A protein surface that mixes hydrocarbon with charge poses a double problem: a binder must cover the nonpolar side chains without leaving nearby charges and backbone groups cut off from both water and a partner. The site considered here, on a VapC family toxin of a type II toxin-antitoxin system from Longimicrobium sp., is such a mixture, assembled from helices, strands and both ends of the chain. The binder is a nanobody of 118 residues. All structures and binding changes described are computed predictions, not experimental observations.

Target sequence: MPKPRIYLDTTIPSAFHTDRADPDMIERRATTRIWWDVAARSFELVVSDVVLQELSDGRPEQALLRLELVKNLRRLRSGPAELATALAYMRQKVMPGNPLADALHLAIASHQRCDVLVTWNYHHLANPNKLDRIKKLNAGMGLFLPRILTPKQLLEGG

Starting nanobody: QVQLVESGGGLVRPGGSLRLSCAASGSTSGIFSMGWYRQAPGKQRELVARIFSVGLINYADSVKGRFTISRDNAKNAVYLQMNSLKPEDTAVYYCNAISVGGGINDYWGQGTQVTVSS

The two are predicted to dock like this:
């Protein structure tokens, strides 16, 4: 049965296993873990080769925990079409600070027809002032546009 | 706790229609999703349709195009419109809710019988 497909960007496994002690990160971790438990039984969770590469960076023990979390999820592969789309996002300046990884997450989720891209990096990926430009870019390329939501938004419905 | 009350089941001829309703009461603010499962005699309980609080919907392949799930957030209710009913749709239909307040909890209704017979 086709469940809704949810693309996880790198912030999701990172938040799940964060050892940061500040109150905002503790709350984010707790929300991510609750969301994960319901999402795993409700949705088709997917990651990409870009997510796996990003999770491999950083402290080895943290990387192992984050990779273990996602090891059995379907891995979407990035190819020339996804890279071309990510570069188009960057040329049109729809993402502040020129973060290639964020552009690739959206490009892969769009090409692979994910229903939702879930992320804690909402302001970079789903800035309301830029969402209309992203919609126009995707429509011009004939691409599906996933909804971009945080785990909190997915739990609360909005 | 969440309590679920189903209604709308019954006997119908093949090709007919029924509308199931499920009303949730109690601690409903944490509901993540609501949906319908069914169980025919001698078979395992299977998902029919589920609607999530963000509006995503999942249908079983066997009912796609014939059944429509919808919700009324003001009433904390979900509905299953069942059209073009077939004998293989005969089952007890159960409402389910998943809540995420204070942990993850499944809640089930008592079930309502749907019988599709000549």
């Amino acid at each position: 049965m086709p469940k809704p497909r949810i693309y996880l960007d790198t912030t999701i496994p990172s938040a799940f296993h964060t050892d940061r002690a500040d109150p905002d990160m503790i709350e984010r971790r707790a929300t991510t873990r609750i969301w994960w438990d319901v999402a795993a039984r409700s949705f088709e969770l997917v990651v990409s080769d870009v997510v796996l590469q990003e999770l491999s960076d950083g402290r080895p023990e943290q990387a192992l925990l984050r990779l273990e979390l996602v090891k059995n999820l379907r891995r979407l592969r990035s190819g020339p079409a996804e890279l071309a789309t990510a570069l188009a996002y960057m040329r049109q300046k729809v993402m502040p600070g020129n973060p290639l990884a964020d552009a690739l997450h959206l490009a892969i989720a769009s090409h692979q027809r994910c229903d939702v891209l879930v992320t804690w990096n909402y302001h970079h990926l789903a800035n309301p002032n830029k969402l209309d430009r992203i919609k126009k870019l995707n429509a011009g390329m004939g691409l599906f546009l996933p909804r971009i939501l945080t785990p909190k938004q997915l739990l609360e419905g909005g | 706790q969440v309590q679920l009350v189903e209604s709308g089941g019954g006997l119908v001829r093949p090709g007919g229609s029924l509308r199931l309703s499920c009303a949730a009461s109690g601690s409903t603010s944490g509901i993540f999703s609501m949906g319908w499962y069914r169980q025919a005699p001698g078979k395992q309980r299977e998902l029919v349709a589920r609607i999530f609080s963000v509006g995503l919907i999942n249908y079983a392949d066997s009912v796609k195009g014939r059944f429509t799930i919808s919700r009324d957030n003001a009433k904390n209710a979900v509905y299953l419109q069942m059209n073009s009913l077939k004998p293989e749709d005969t089952a007890v239909y159960y409402c389910n809710a998943i809540s995420v307040g204070g942990g993850i909890n499944d809640y089930w209704g008592q079930g309502t019988q749907v019988t599709v017979s000549s």

Residues are numbered sequentially along each chain, not by an antibody scheme. At the outset, all three binding loops engage the toxin. F32 in CDR1 lies against target V38, S42, F43 and L155. In CDR2, F52 meets target P4, S42 and F43, while in CDR3, D106 forms a salt bridge with target R41. Each trial mutates the best design so far and is compared with it.

Consider I104T, in CDR3. Relative to the starting design, predicted affinity is raised. Isoleucine rests against target D37 and V38; threonine keeps the V38 contact and adds a hydrogen bond to D37. A hydroxyl is plausibly a better neighbor for that carboxylate than hydrocarbon is. The mutation is kept.

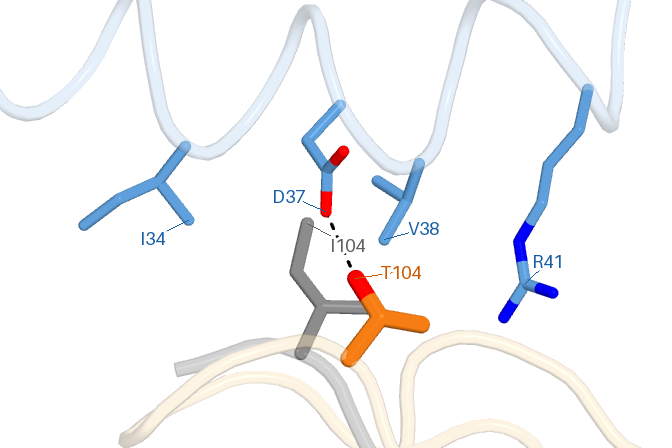
I104T beside target I34, D37, V38 and R41, with the old side chain gray, the new one orange and target residues blue. The close-ups each come from a single predicted structure, whose polar contacts are dashed; the text counts only contacts that most of the models share.

F32L is expected to leave the nanobody binding far less tightly. The phenyl ring lies on target V38, F43 and L155, whereas the leucine variant cannot be placed reliably on the target. Hydrophobicity alone seems insufficient for this patch, and F32 stays.

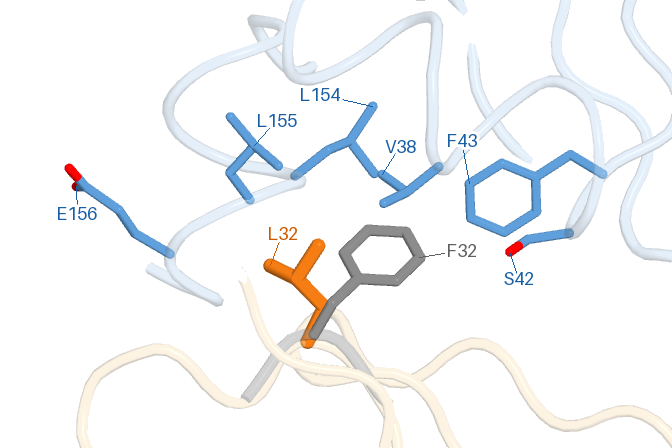
F32L superimposed on the earlier design's pose, near target V38, F43 and L155.

As a result of N58Y, in CDR2, much predicted affinity is lost. Asparagine sits against target K3 and P4. With tyrosine no dependable binding geometry emerges, so a poor fit of the large ring is only a conjecture. The mutation is dropped.

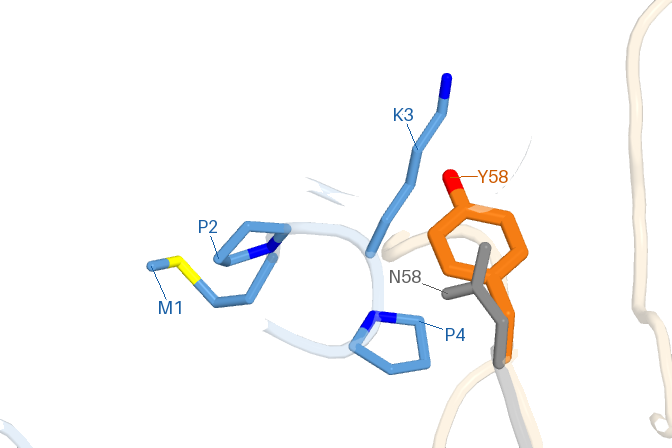
N58Y beside target M1, P2, K3 and P4.

Judged against the best design so far, F32R+S53D confers greatly diminished binding in the model. Charges replace both the ring on the nonpolar patch and a CDR2 serine that hydrogen-bonds to the backbone of target L154. Either could be costly to bury, but the variant's placement is uncertain and the two effects cannot be separated. Neither is kept.

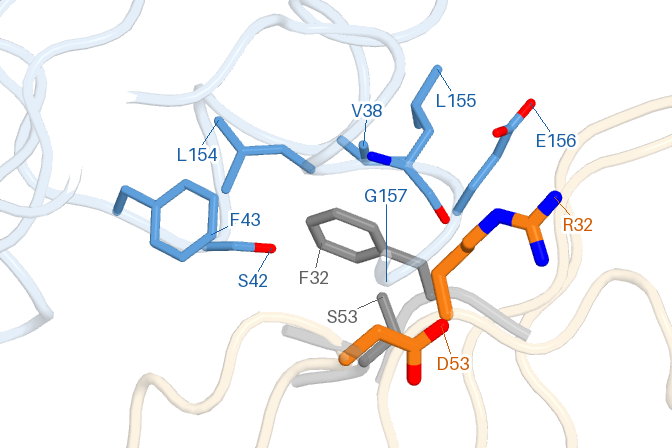
F32R+S53D overlaid on the earlier design's pose, with target V38, F43, L154 and L155.

Introducing S33A is predicted to leave binding about the same. Neither residue at this CDR1 position makes a lasting contact with the target, which fits the indifference. Serine remains.

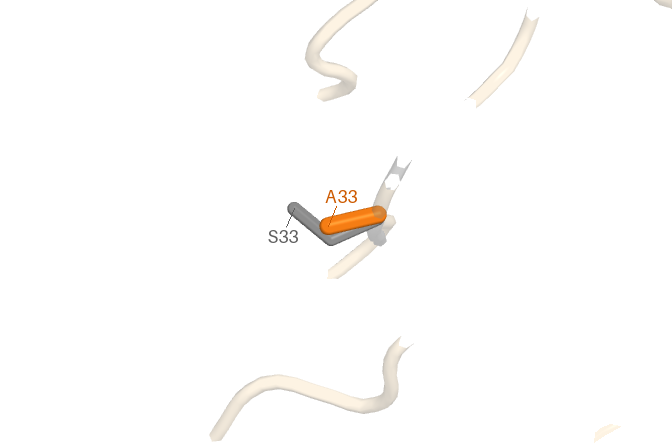
S33A, with no target residue near enough to be drawn.

Consider V54F+T104V. Computed affinity is sharply lowered. In CDR2, phenylalanine retains valine's backbone hydrogen bond to target R147 and its contacts with L154 and G157, and also reaches F43 and L149. Neighboring binder L56 shifts from target V116 to D115. Valine at 104 gains contacts with target R41 but gives up the hydrogen bond to D37. Added contact thus need not mean a better fit; the bulky ring, the lost hydroxyl or both may be responsible. The pair is discarded.

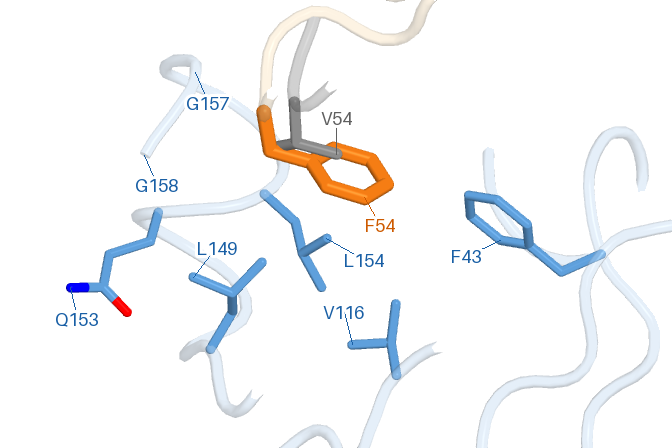
V54F among target F43, V116, L149, L154 and G157.

Y59L+V100T probably leaves the nanobody binding more tightly, according to the model. Y59 in CDR2 only grazes target M1, and leucine has no persistent contact at this stage. In CDR3, threonine preserves valine's branched shape and its packing against target I34 and V38, though here not L155. These contacts do not explain the gain. Both mutations are carried forward.

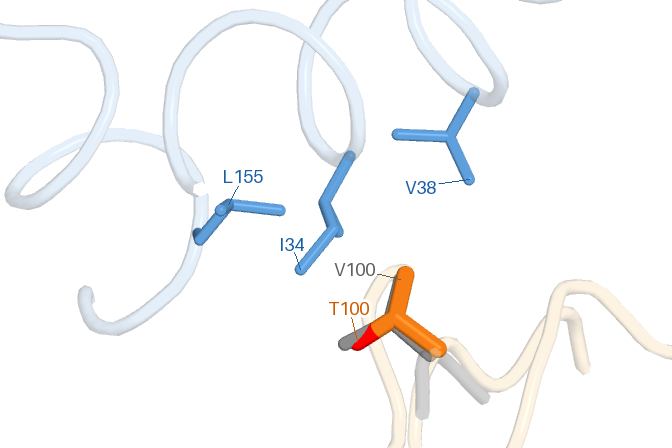
V100T beside target I34, V38 and L155.

As a result of N58E, predicted affinity is gained. Asparagine touches target K3 and P4; glutamate lies against K3 alone, and binder L56 loses contact with target F43. A negative charge near the lysine is a reasonable explanation, although no salt bridge is modelled. E58 is adopted.

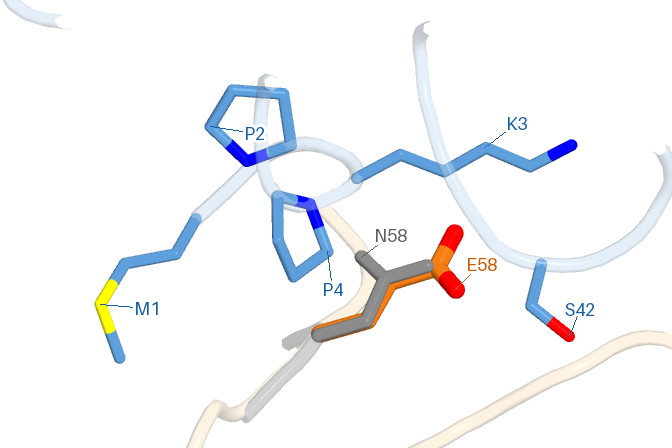
N58E with target M1, P2, K3, P4 and S42.

Against the best design so far, F32N confers much weaker predicted binding. A small polar amide replaces the ring covering target V38, F43 and L155, and no trustworthy arrangement of the complex results. Together with the leucine trial, this suggests a need for a broad nonpolar face. F32 is retained.

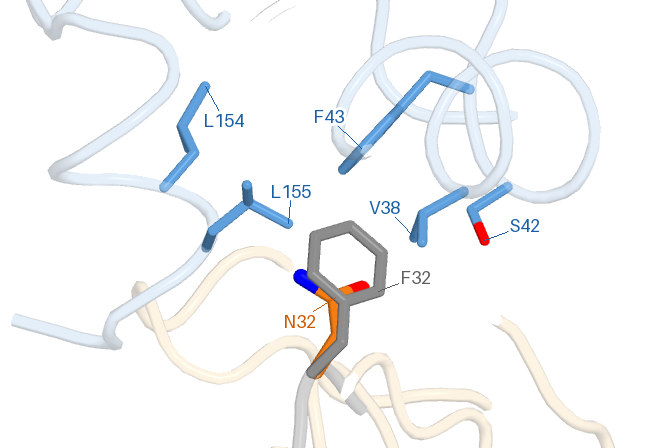
F32N near target V38, S42, F43 and L155.

Introducing I98Y+D106Q, both in CDR3, is expected to lower binding greatly. I98 only brushes target V38, R41 and S42, while D106 pairs with the charge of R41, as neutral glutamine cannot. The variant has no well-defined placement, and the lost charge cannot be disentangled from the added bulk. Both mutations are rejected.

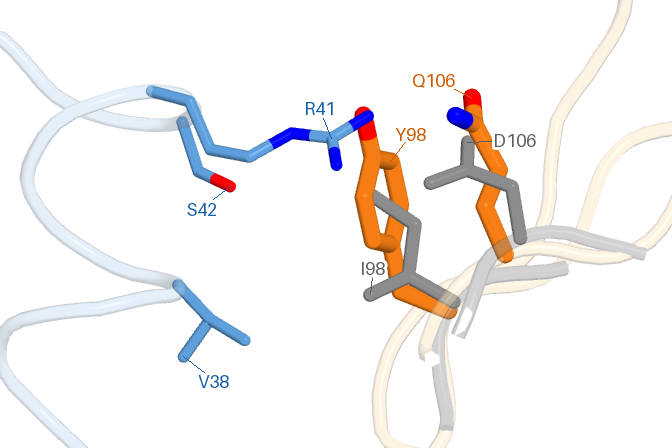
I98Y+D106Q laid over the earlier design's pose, with target V38, R41 and S42.

Consider S53N+V54I. Modelled affinity is raised. Serine hydrogen-bonds to the backbone of target L154; asparagine bonds to the backbones of both L154 and L155 and rests against G157. Isoleucine keeps valine's contacts and extends to target L149, while binder L56 picks up target D115. Both modest enlargements may improve the fit to the target's C-terminal region, and they are kept together, with neither credited alone.

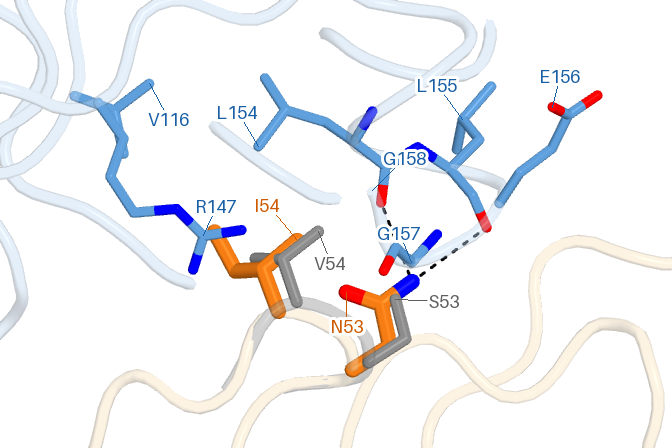
S53N+V54I among target R147, L154, L155 and G157.

E58M is predicted to leave the nanobody binding less tightly. Methionine touches target M1 and P4 as well as K3, but carries no charge. A backbone-to-backbone hydrogen bond that binder L59 by now makes with target M1 also disappears. Polar interactions appear to be worth more here than extra packing, and E58 stays.

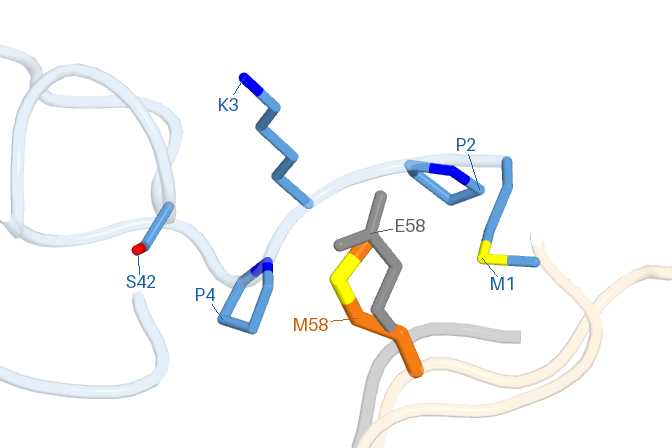
E58M beside target M1, K3 and P4.

As a result of F52P+L59F, a great deal of computed affinity is lost. Of the contacts that F52 makes with target P4, S42 and F43, proline keeps only F43. Phenylalanine at 59 merely skims target M1, without the backbone bond. The nanobody shifts, separating its N53 from the backbone of target L154 and its T100 from target L155, a contact that had returned. The disturbance seems to spread across the interface, and the pair is dropped.

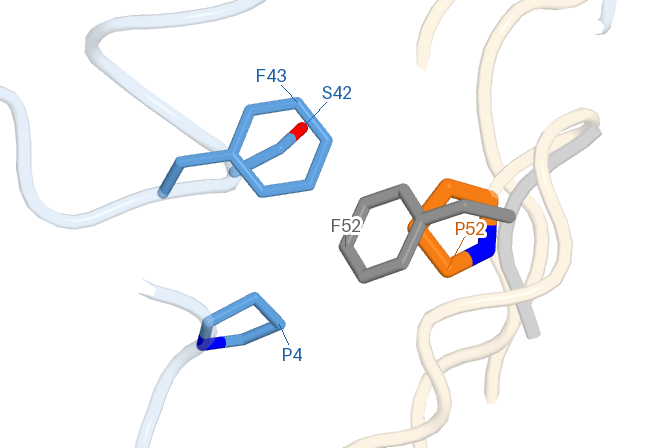
F52P with target P4, S42 and F43.

Judged against the best design so far, T100L+N105D confers greatly diminished predicted binding. Leucine retains threonine's contacts with target V38 and L155 but loses I34. Position 105, also in CDR3, has no stable target contact before or after. The altered shape at 100 may matter, but the contacts hardly account for so large a loss. Neither mutation is kept.

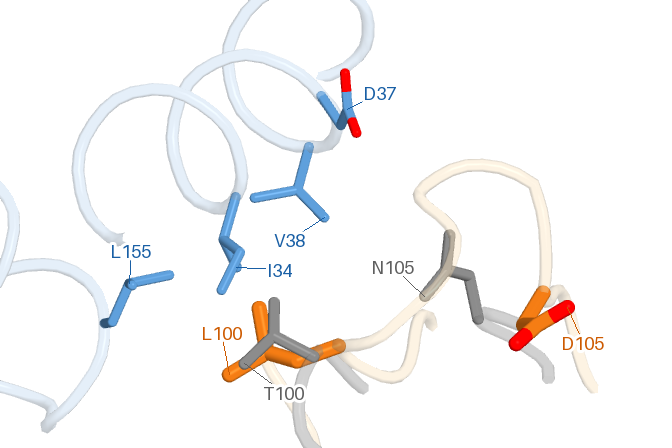
T100L+N105D near target I34, D37, V38 and L155.

Introducing F52W+E58T is predicted to lower binding steeply. Tryptophan meets the same target residues as phenylalanine. Threonine exchanges target K3 for contact with M1 and a hydrogen bond to the P2 backbone, and binder L59 loses its bond to M1. An oversized ring and the missing charge are both possible causes. The pair is set aside.

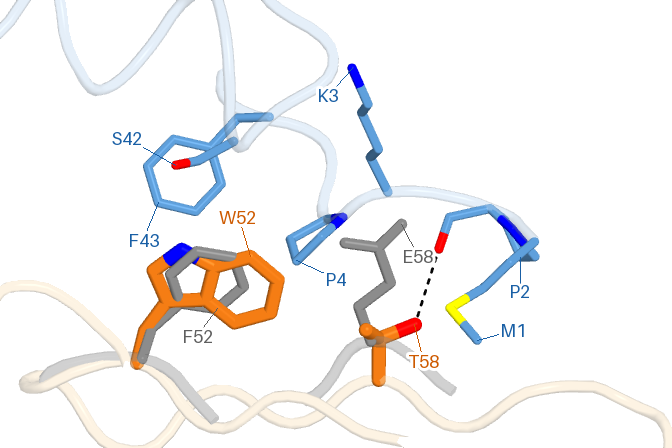
F52W+E58T with target M1, P2, K3, P4, S42 and F43.

Consider E58D+L59Y. Predicted affinity is lowered. Aspartate keeps the charge and touches target P4 as well as K3, but tyrosine lacks leucine's backbone bond to target M1. Binder R50 gains a hydrogen bond to the backbone of target S42 while coming close to the like charge of K3. That repulsion or the lost bond may outweigh the gains, and E58 and L59 remain.

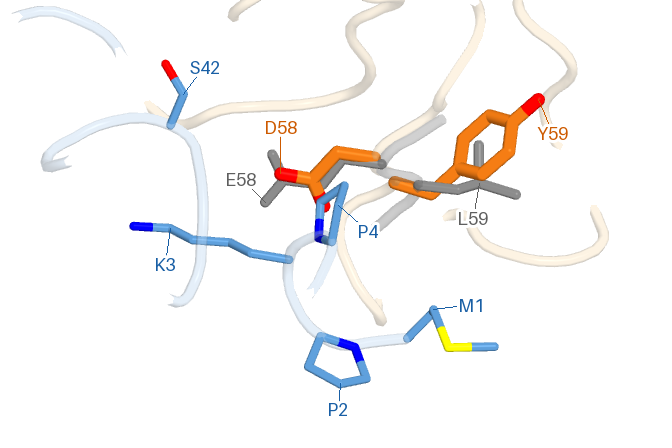
E58D+L59Y beside target M1, K3, P4 and S42.

F52D+N105A is expected to leave the nanobody binding far less tightly. Aspartate touches target F43 but loses P4 and S42, while binder L56 regains F43. Position 105 still makes no regular contact. Replacing a ring with a charge on a largely nonpolar surface is the likelier cause, though it is not tested alone. Both mutations are discarded.

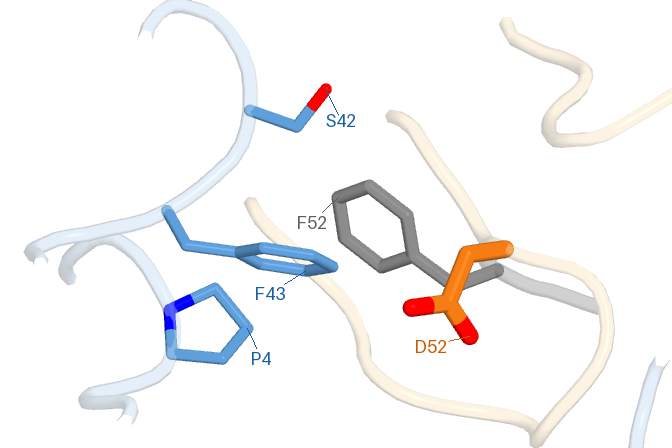
F52D near target P4, S42 and F43.

As a result of I98Y alone, much predicted affinity is lost. Tyrosine settles against target R41, which isoleucine scarcely reaches, but binder F32 and T100 both lose target L155. The larger residue may gain its own contact at its neighbors' expense, and it is harmful in the model even with D106 present. I98 stays.

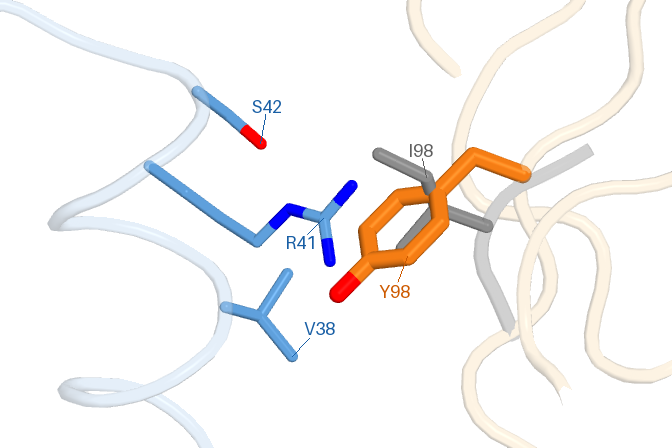
I98Y beside target V38, R41 and S42.

The best design overall carries S53N+V54I+N58E+Y59L+V100T+I104T. It is predicted to bind far better than the starting nanobody, through an interface modelled with confidence.

Its sequence: QVQLVESGGGLVRPGGSLRLSCAASGSTSGIFSMGWYRQAPGKQRELVARIFNIGLIELADSVKGRFTISRDNAKNAVYLQMNSLKPEDTAVYYCNAISTGGGTNDYWGQGTQVTVSS

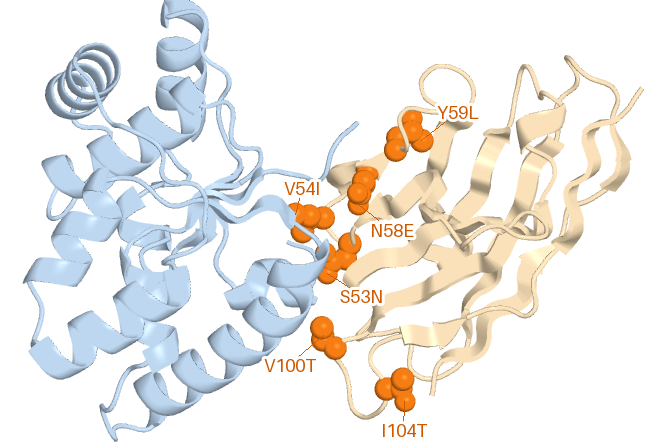
The whole final complex, with the target pale blue, the binder pale orange and side chains that differ from the start as orange spheres.

For this target, the predictions favor phenylalanine at binder positions 32 and 52, covering the nonpolar surface around target F43; the evidence is most direct at 32. They favor moderately sized, branched side chains nearby, with I54 against target L149 and L154 and T100 against target I34, V38 and L155, although each arrives with a second mutation. Around this core they favor polar partners: glutamate at 58 beside target K3, asparagine at 53 on the target's C-terminal backbone, the backbone of L59 bonded to target M1, and D106 paired with target R41. Threonine is preferred to isoleucine at 104, though its hydrogen bond to target D37 is not among the final contacts. The changes to avoid are replacing either phenylalanine, placing tyrosine at 58 or 98, and trading a suitable charge or hydrogen bond merely for more contact.